Q: The target is a zinicin-like metallopeptidase from Eubacterium: MIALTIDEFTEEMQKLADELPEEFFDHLNMQIMIEETAKKSPEKISVPLYIMGEFVINALGRGIRIYYGSFEAVFGYLDRAALINEMRRVLRHEMRHHMESRAGLRDLEIIDRMDLDALQKKHTP

The starting design is a 94-residue minibinder: SKVQILTRKSILEEIRKKAEKLKKASPEASKMQLEFVEEIEKQPEVSALDVKMEGFELFVEILQLPLSKEAEKELDKFYQFLTGRPDFFERYGR

Computed backbone of the complex, before any changes:
Amino acid sequence: MIALTIDEFTEEMQKLADELPEEFFDHLNMQIMIEETAKKSPEKISVPLYIMGEFVINALGRGIRIYYGSFEAVFGYLDRAALINEMRRVLRHEMRHHMESRAGLRDLEIIDRMDLDALQKKHTP
Amino acid sequence: SKVQILTRKSILEEIRKKAEKLKKASPEASKMQLEFVEEIEKQPEVSALDVKMEGFELFVEILQLPLSKEAEKELDKFYQFLTGRPDFFERYGR
């Protein structure tokens, strides 16, 4: 049985989020959502692969989903401290996607301008 | 931290709280919020993300009502809870 209930998992996730600088959450307007269910990867292999978290972009904006059900399936044998360490790793991984997405949007805008300028000055076969 | 950690349960609880605070200013919009919560509670498969998305659709439906300035103030808080964005009624005309 997993070492944390979903309520305890949510409380610990808040503490983990508090470890990070506030500016990391800039533009994460849909915030962080804990889903009760597991999410399986669509990979068709003999061993199920679970998605632990996701960075989401949609019409409402940017958010992070963390799958408590996936933690039950994958880390149900861990003690509390080890489970929290895995939660920290997953949160920071999804936060990295958010930060890369922010940086990528700026980079894409800059690259688009540079690409237009290069196309106007030269042709590549 | 500036970020909130949300679950399906906590989102529904917050919408219910918003409905109670809206009740005086717009009984009809408050009722729509409560009926939304009750309907979602019957559908355990609806995820936390889906509740936020459908909650925003509910907000758009509520905009069809005649709304006092008092109701707009409370609905701004509902909009901010769903989207993280402030000042809906200041930013968009009706």
């Amino acid at each position: 049985m997993i070492a944390l209930t979903i309520d305890e998992f949510t409380e610990e996730m808040q503490k983990l989020a508090d470890e990070l600088p506030e500016e990391f959450f800039d533009h994460l307007n849909m915030q962080i959502m804990i889903e009760e269910t597991a999410k399986k990867s669509p990979e068709k292999i003999s061993v199920p692969l679970y998605i632990m978290g996701e960075f989401v972009i949609n019409a409402l904006g940017r958010g992070i989903r963390i799958y408590y059900g996936s933690f039950e399936a994958v880390f149900g044998y861990l003690d509390r401290a080890a489970l929290i360490n895995e939660m920290r790793r997953v949160l920071r991984h999804e936060m990295r996607h958010h930060m890369e997405s922010r940086a990528g949007l700026r980079d894409l805008e800059i690259i688009d301008r540079m690409d237009l300028d290069a196309l106007q000055k030269k042709h590549t076969p | 931290s500036k970020v909130q950690i949300l679950t399906r349960k906590s989102i529904l609880e917050e919408i219910r709280k918003k409905a109670e605070k809206l009740k005086k200013a717009s009984p009809e919009a408050s009722k729509m919020q409560l009926e939304f919560v009750e309907e979602i509670e019957k559908q355990p498969e609806v995820s936390a993300l889906d509740v936020k998305m459908e909650g925003f659709e509910l907000f758009v439906e509520i905009l069809q009502l005649p709304l006092s300035k008092e109701a707009e103030k409370e609905l701004d808080k509902f909009y901010q809870f769903l989207t993280g964005r402030p000042d809906f009624f200041e930013r968009y005309g009706r």

Where do they meet?

A: The binder's Leu6 pairs its backbone with the target strand at Ile32 and Ile34, while its Val3 and Ile5 fill the space between that strand and neighbouring helices. The binder's third helix lies across target Met30, Met33, Glu35 and Leu60. All structures and binding effects here are computed estimates, awaiting confirmation by experiment.

Q: What does D50E do in the third helix?

A: The modelled interface is essentially unchanged. Neither aspartate nor the longer glutamate steadily touches the target, so the starting design remains the current lead.

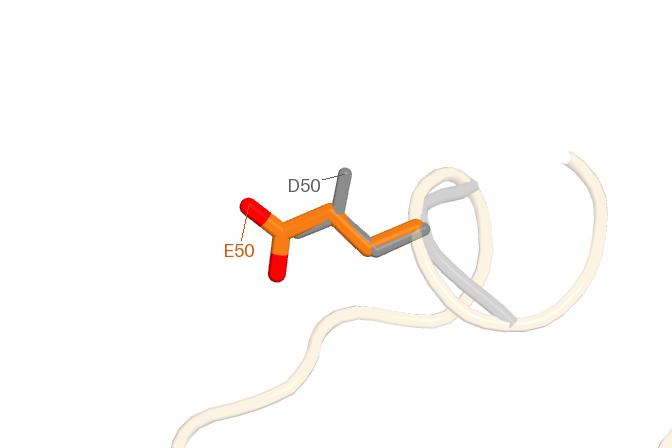
D50E has no target residue close enough to draw; close-ups show old side chains in gray, new ones in orange and target residues in blue. Dashes in these pictures mark polar contacts in a single prediction; the text goes by what most predictions agree on, which may be fewer bonds.

Q: And Q4R, in the binder's strand?

A: It makes little difference and is not kept. Glutamine grazes target Gln14, Gln31 and Ile32; arginine hydrogen-bonds to Gln31 through its backbone, which needs no particular side chain.

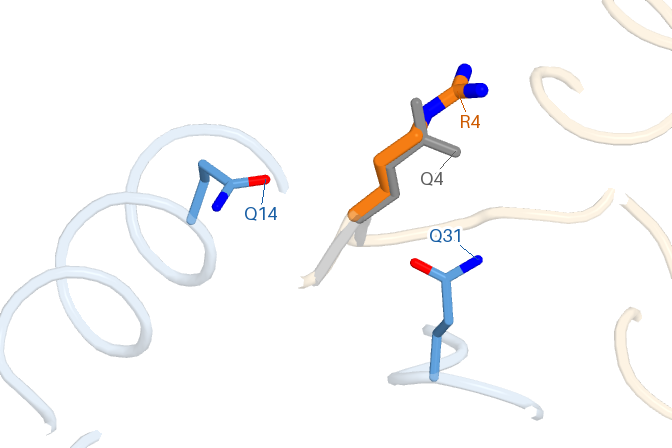
Q4R is shown with target Gln14 and Gln31.

Q: What about Q4Y with F56M?

A: The modelled interface holds level, so neither edit stays. Tyrosine rests against target Gln31, and methionine replaces phenylalanine's hydrophobic contact with target Leu60. Binder Lys2 loses touch with target Glu22.

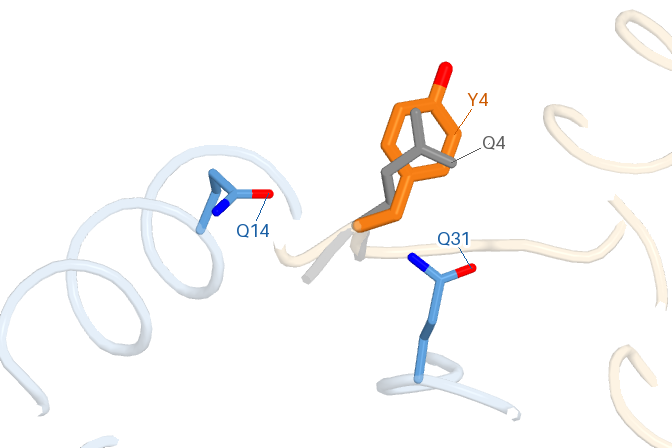
Q4Y appears beside target Gln14 and Gln31.

Q: How does K52A fare?

A: About the same, and the current lead stands. Lysine lies against target Met30 and Met33, whereas alanine only brushes Met33. Binder Leu6 picks up Met33, perhaps compensating.

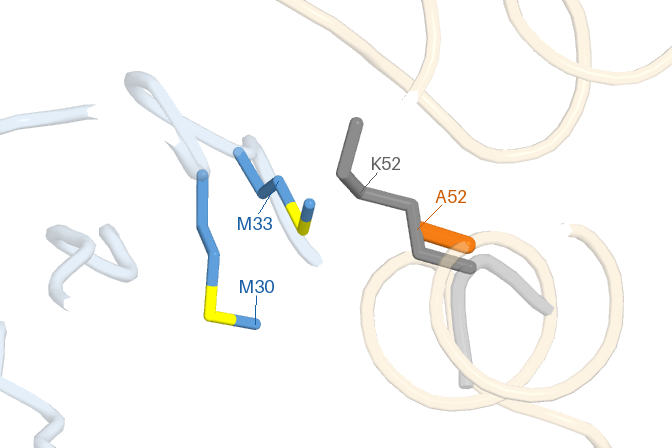
K52A is drawn with target Met30 and Met33.

Q: What happens with E61D, further along that helix?

A: The modelled interface improves, making this design the current lead. Neither acid steadily contacts the target, so the effect is presumably indirect. Binder Phe56 and Tyr92 now reach target Met114 and Asp115, respectively. The backbone of binder Gln4 gains a hydrogen bond to target Gln31, while that of Ile5 loses its bond to target Gln14.

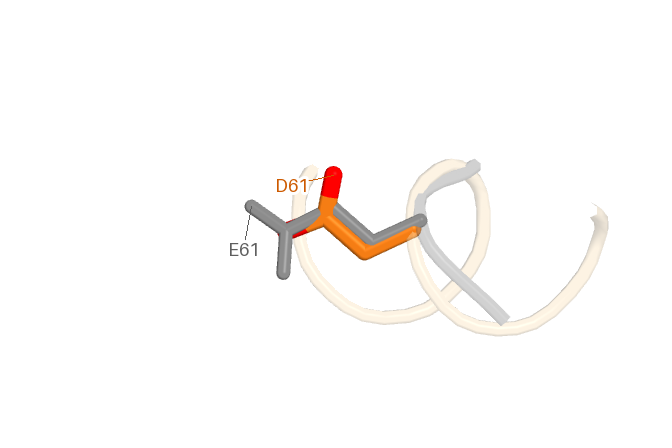
E61D is shown with no target residue near enough to draw.

Q: And I5K together with T7N?

A: The modelled interface deteriorates, and both are dropped. Ile5 nestles among target Thr10, Met13, Gln14, Ile32 and Ile34; lysine instead meets target Ile6 and forms a salt bridge with Asp7. Asparagine gives up threonine's contacts with target Thr10 and Ile34, barely reaching Glu36. The binder shifts, and its Val3 leaves target Phe25 and Gln31. A charge probably suits Ile5's largely hydrophobic pocket poorly, though either edit could contribute.

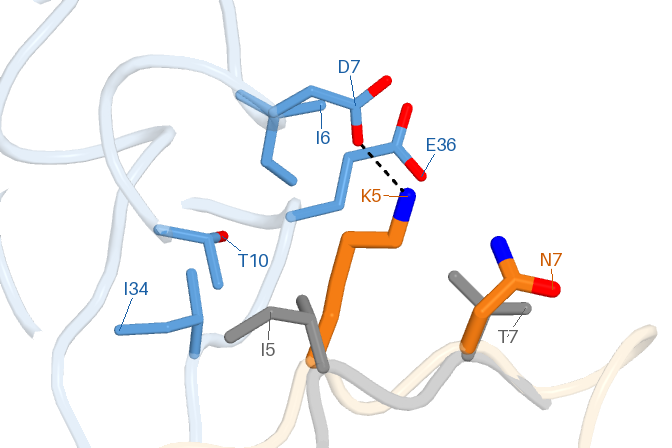
I5K and T7N are shown, with the old binder laid onto the new pose, near target Ile6, Asp7, Thr10, Ile34 and Glu36.

Q: What does Q4K do?

A: There is no appreciable change, and glutamine stays. Lysine retains the backbone hydrogen bond to target Gln31 but not the packing against it. The backbone seems to matter more here than the side chain.

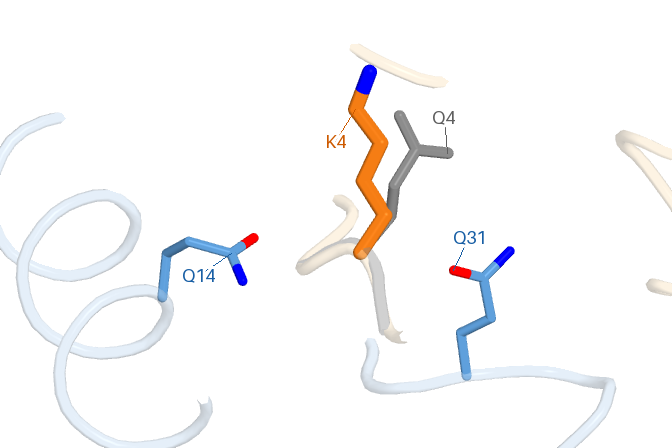
Q4K sits beside target Gln14 and Gln31.

Q: And L49K, early in the third helix?

A: The modelled interface deteriorates sharply, so the edit is discarded. Leucine presses against target Met33 and Arg65, and its backbone hydrogen-bonds to Glu35. With lysine, no reliable binding arrangement emerges. Leucine's hydrophobic shape probably fits this spot, where a positive charge beside Arg65 may also be unwelcome.

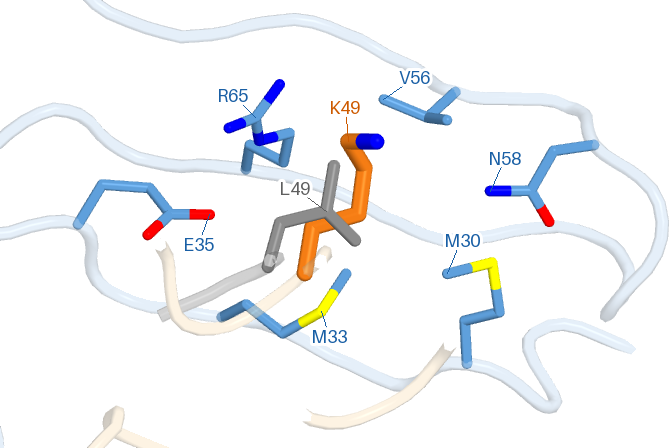
L49K is drawn among target Met30, Met33, Glu35, Val56, Asn58 and Arg65.

Q: What comes of V3N with I5S?

A: A severe deterioration of the modelled interface rules this pair out. Val3 contacts target Phe25, Gln31 and Ile32, next to Ile5's pocket. With small polar residues at both positions, the binder cannot be placed confidently. Lost hydrophobic packing is the likely cause, though the edits' shares are unknown.

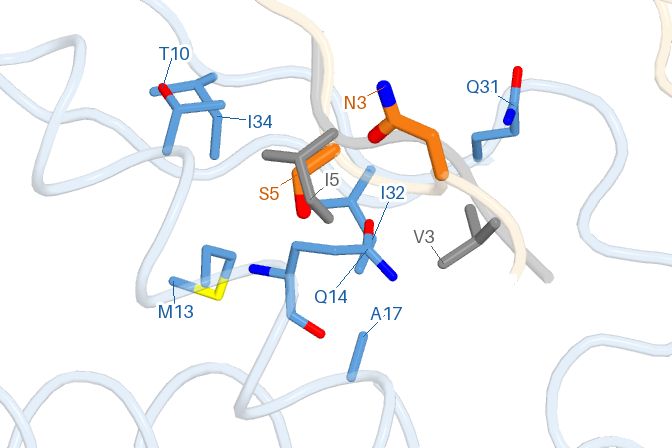
V3N and I5S appear with target Thr10, Met13, Gln14, Ala17, Gln31, Ile32 and Ile34.

Q: How about S47I and Y79Q, in a loop and the fourth helix?

A: The modelled interface deteriorates greatly, and neither is kept. Ser47 only skims target Glu35 and Arg65, and Tyr79 skims target Met114, yet the new design has no dependable pose. Such light contacts do not explain the loss.

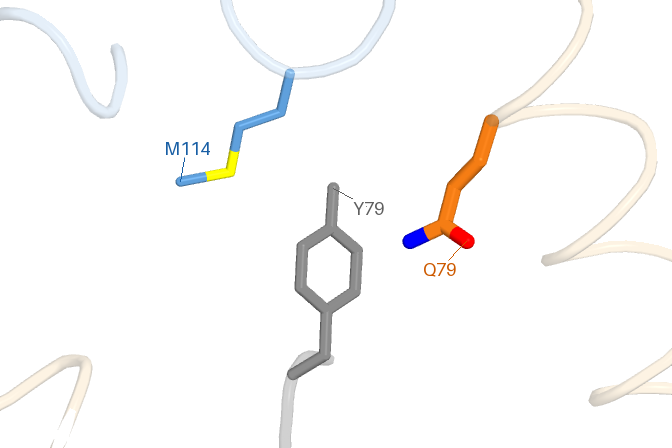
Y79Q is shown near target Met114, with the variant laid onto the earlier design's pose.

Q: And S26F with Y79F?

A: This pair improves the modelled interface and joins the current lead. Position 26, in a loop, has no steady target contact before or after, and Phe79 has none in this prediction. Binder Phe56 gains target Leu119, while Tyr92 loses target Asp115. The contacts leave the gain unexplained, and neither edit can be credited alone.

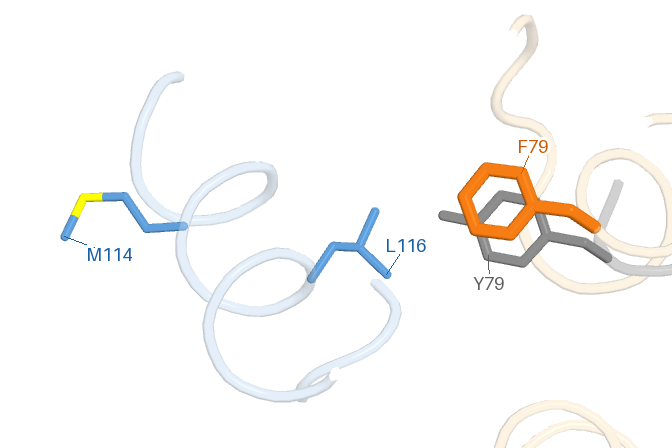
Y79F is drawn with target Met114 and Leu116.

Q: What do S47T and A48M do?

A: The modelled interface deteriorates markedly, so both are set aside. Threonine, like serine, scarcely touches target Glu35 and Arg65. Methionine keeps alanine's contact with target Met33 and backbone bond to Glu35, and adds packing against Ile34 and Glu35. However, binder Thr7, Leu49 and Met53 lose target Ile34, Met33 and Asn58, respectively. Methionine may crowd the interface, but a β-branched residue at 47, as in the S47I design, could also be responsible.

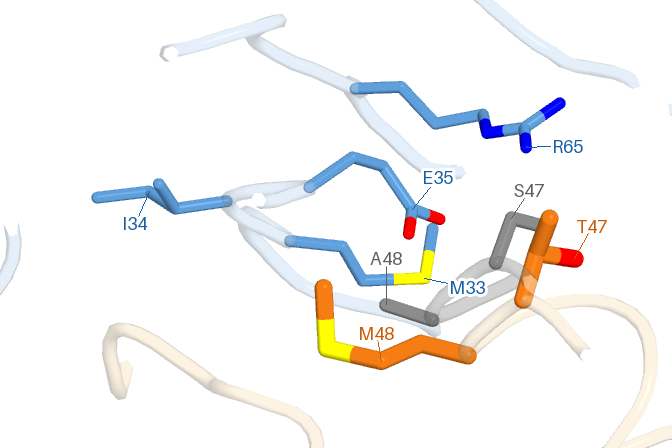
A48M and S47T are shown with target Met33, Ile34, Glu35 and Arg65.

Q: And V51T, in the third helix?

A: With threonine the modelled interface improves, and the edit carries forward. It is similar to valine in size but polar, and neither steadily meets the target. Binder Tyr92 gains contact with target Met114, suggesting an indirect effect.

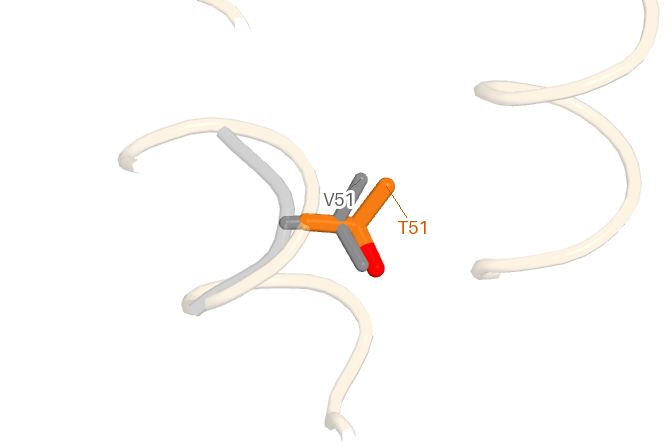
V51T is shown without target residues, as none lies close enough.

Q: What about K2I with R8N?

A: They cause the modelled interface to deteriorate substantially and are not adopted. In the current lead, Lys2 lies along target Asp18, Glu22 and Phe25 and hydrogen-bonds to the backbone of Leu20. Isoleucine keeps only Glu22. Asparagine loses Arg8's faint contact with target Glu36, and the pose shifts. Both edits remove positive charge near acidic target residues, a plausible but unproven cause.

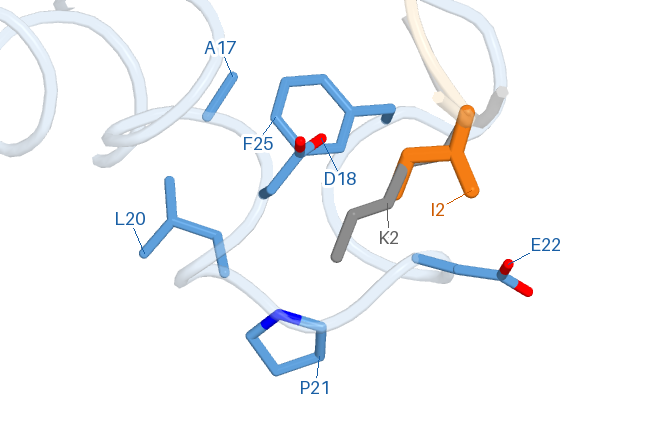
K2I appears with target Ala17, Asp18, Leu20, Pro21, Glu22 and Phe25.

Q: How does R85Y turn out, in a later loop?

A: The modelled interface stays much as it is, so arginine remains. Arg85 hydrogen-bonds to the backbone of target Leu60 and touches Met114. Tyrosine trades these for packing against target Asn29 and Ile111, apparently an even exchange.

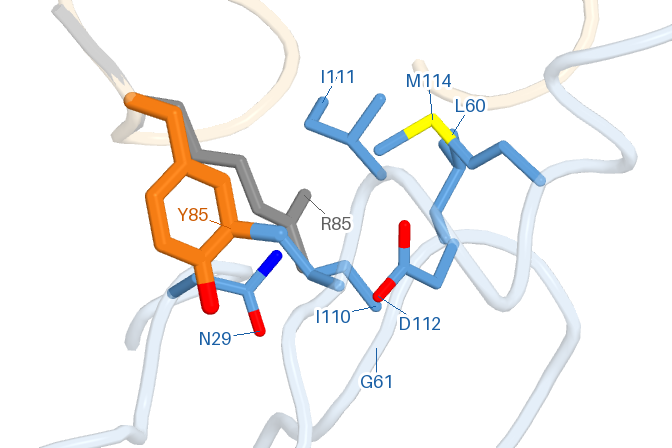
R85Y is drawn among target Asn29, Leu60, Gly61, Ile110, Ile111, Asp112 and Met114.

Q: And F79N?

A: The modelled interface improves, and this becomes the current lead. Phe79, which by now touches target Met114, gives way to an asparagine without steady target contact. Binder Arg85 and Tyr92 also leave Met114, while Phe88 settles against target Leu60. That repacking may explain the gain.

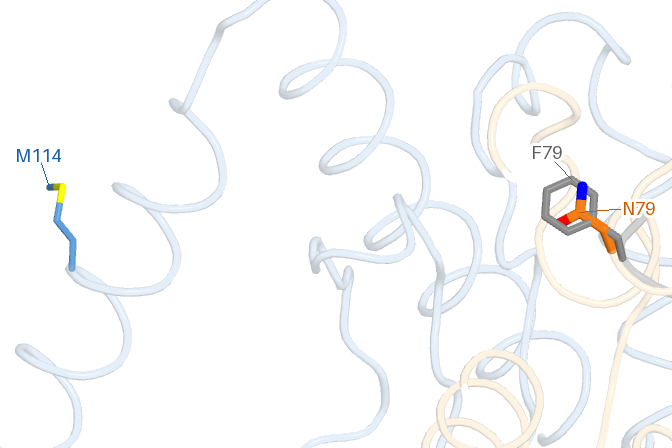
F79N is shown beside target Met114.

Q: What does L49V do?

A: The modelled interface deteriorates steeply, so leucine stays. Valine still touches target Met33 and Arg65 and keeps the backbone bond to Glu35. But binder Lys52 stops packing against target Met30 and Met33, hydrogen-bonding to Met30's backbone instead, and binder Arg85 comes away from target Asn29. Hydrophobicity alone seems insufficient; leucine's reach and helix-friendly shape probably matter too.

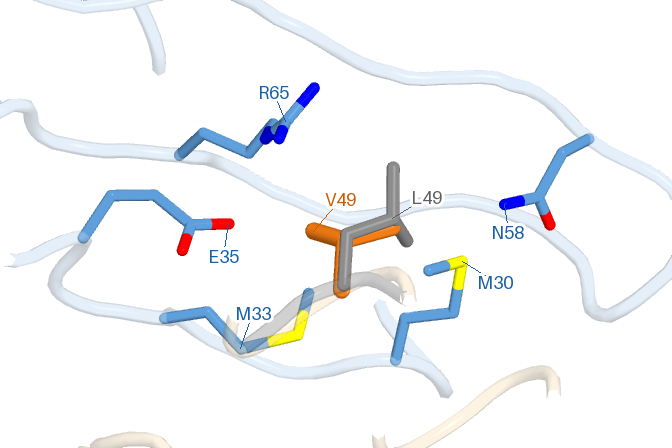
L49V is shown, with the old binder laid onto the new pose, near target Met30, Met33, Glu35, Asn58 and Arg65.

Q: Which design is best overall?

A: The one carrying S26F, V51T, E61D and Y79N, whose modelled interface is confident and greatly improved over the start: SKVQILTRKSILEEIRKKAEKLKKAFPEASKMQLEFVEEIEKQPEVSALDTKMEGFELFVDILQLPLSKEAEKELDKFNQFLTGRPDFFERYGR

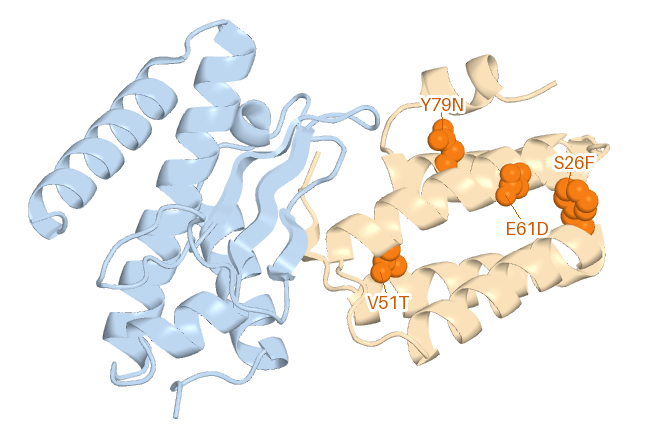
The final complex shows the target in pale blue and the binder in pale orange, with side chains that differ from the start as orange spheres.

Q: What does this target want from a binder?

A: The predictions favor backbone pairing with target Ile32 and Ile34, flanked by hydrophobic binder residues Val3 and Ile5. They favor leucine at binder position 49, against target Met33 and Arg65, with backbone bonds from positions 48 and 49 to target Glu35. Binder Met53, Phe56 and Phe88 give target Leu60 a hydrophobic cover. Binder positions 4, 52 and 85 tolerate the substitutions tried, and the gains come from residues that end up without steady target contact.

They disfavor lysine or valine at binder position 49. On evidence from paired edits only, they also disfavor polar residues at 3 and 5, β-branching at 47, bulk at 48, and removing the positive charges at 2 and 8.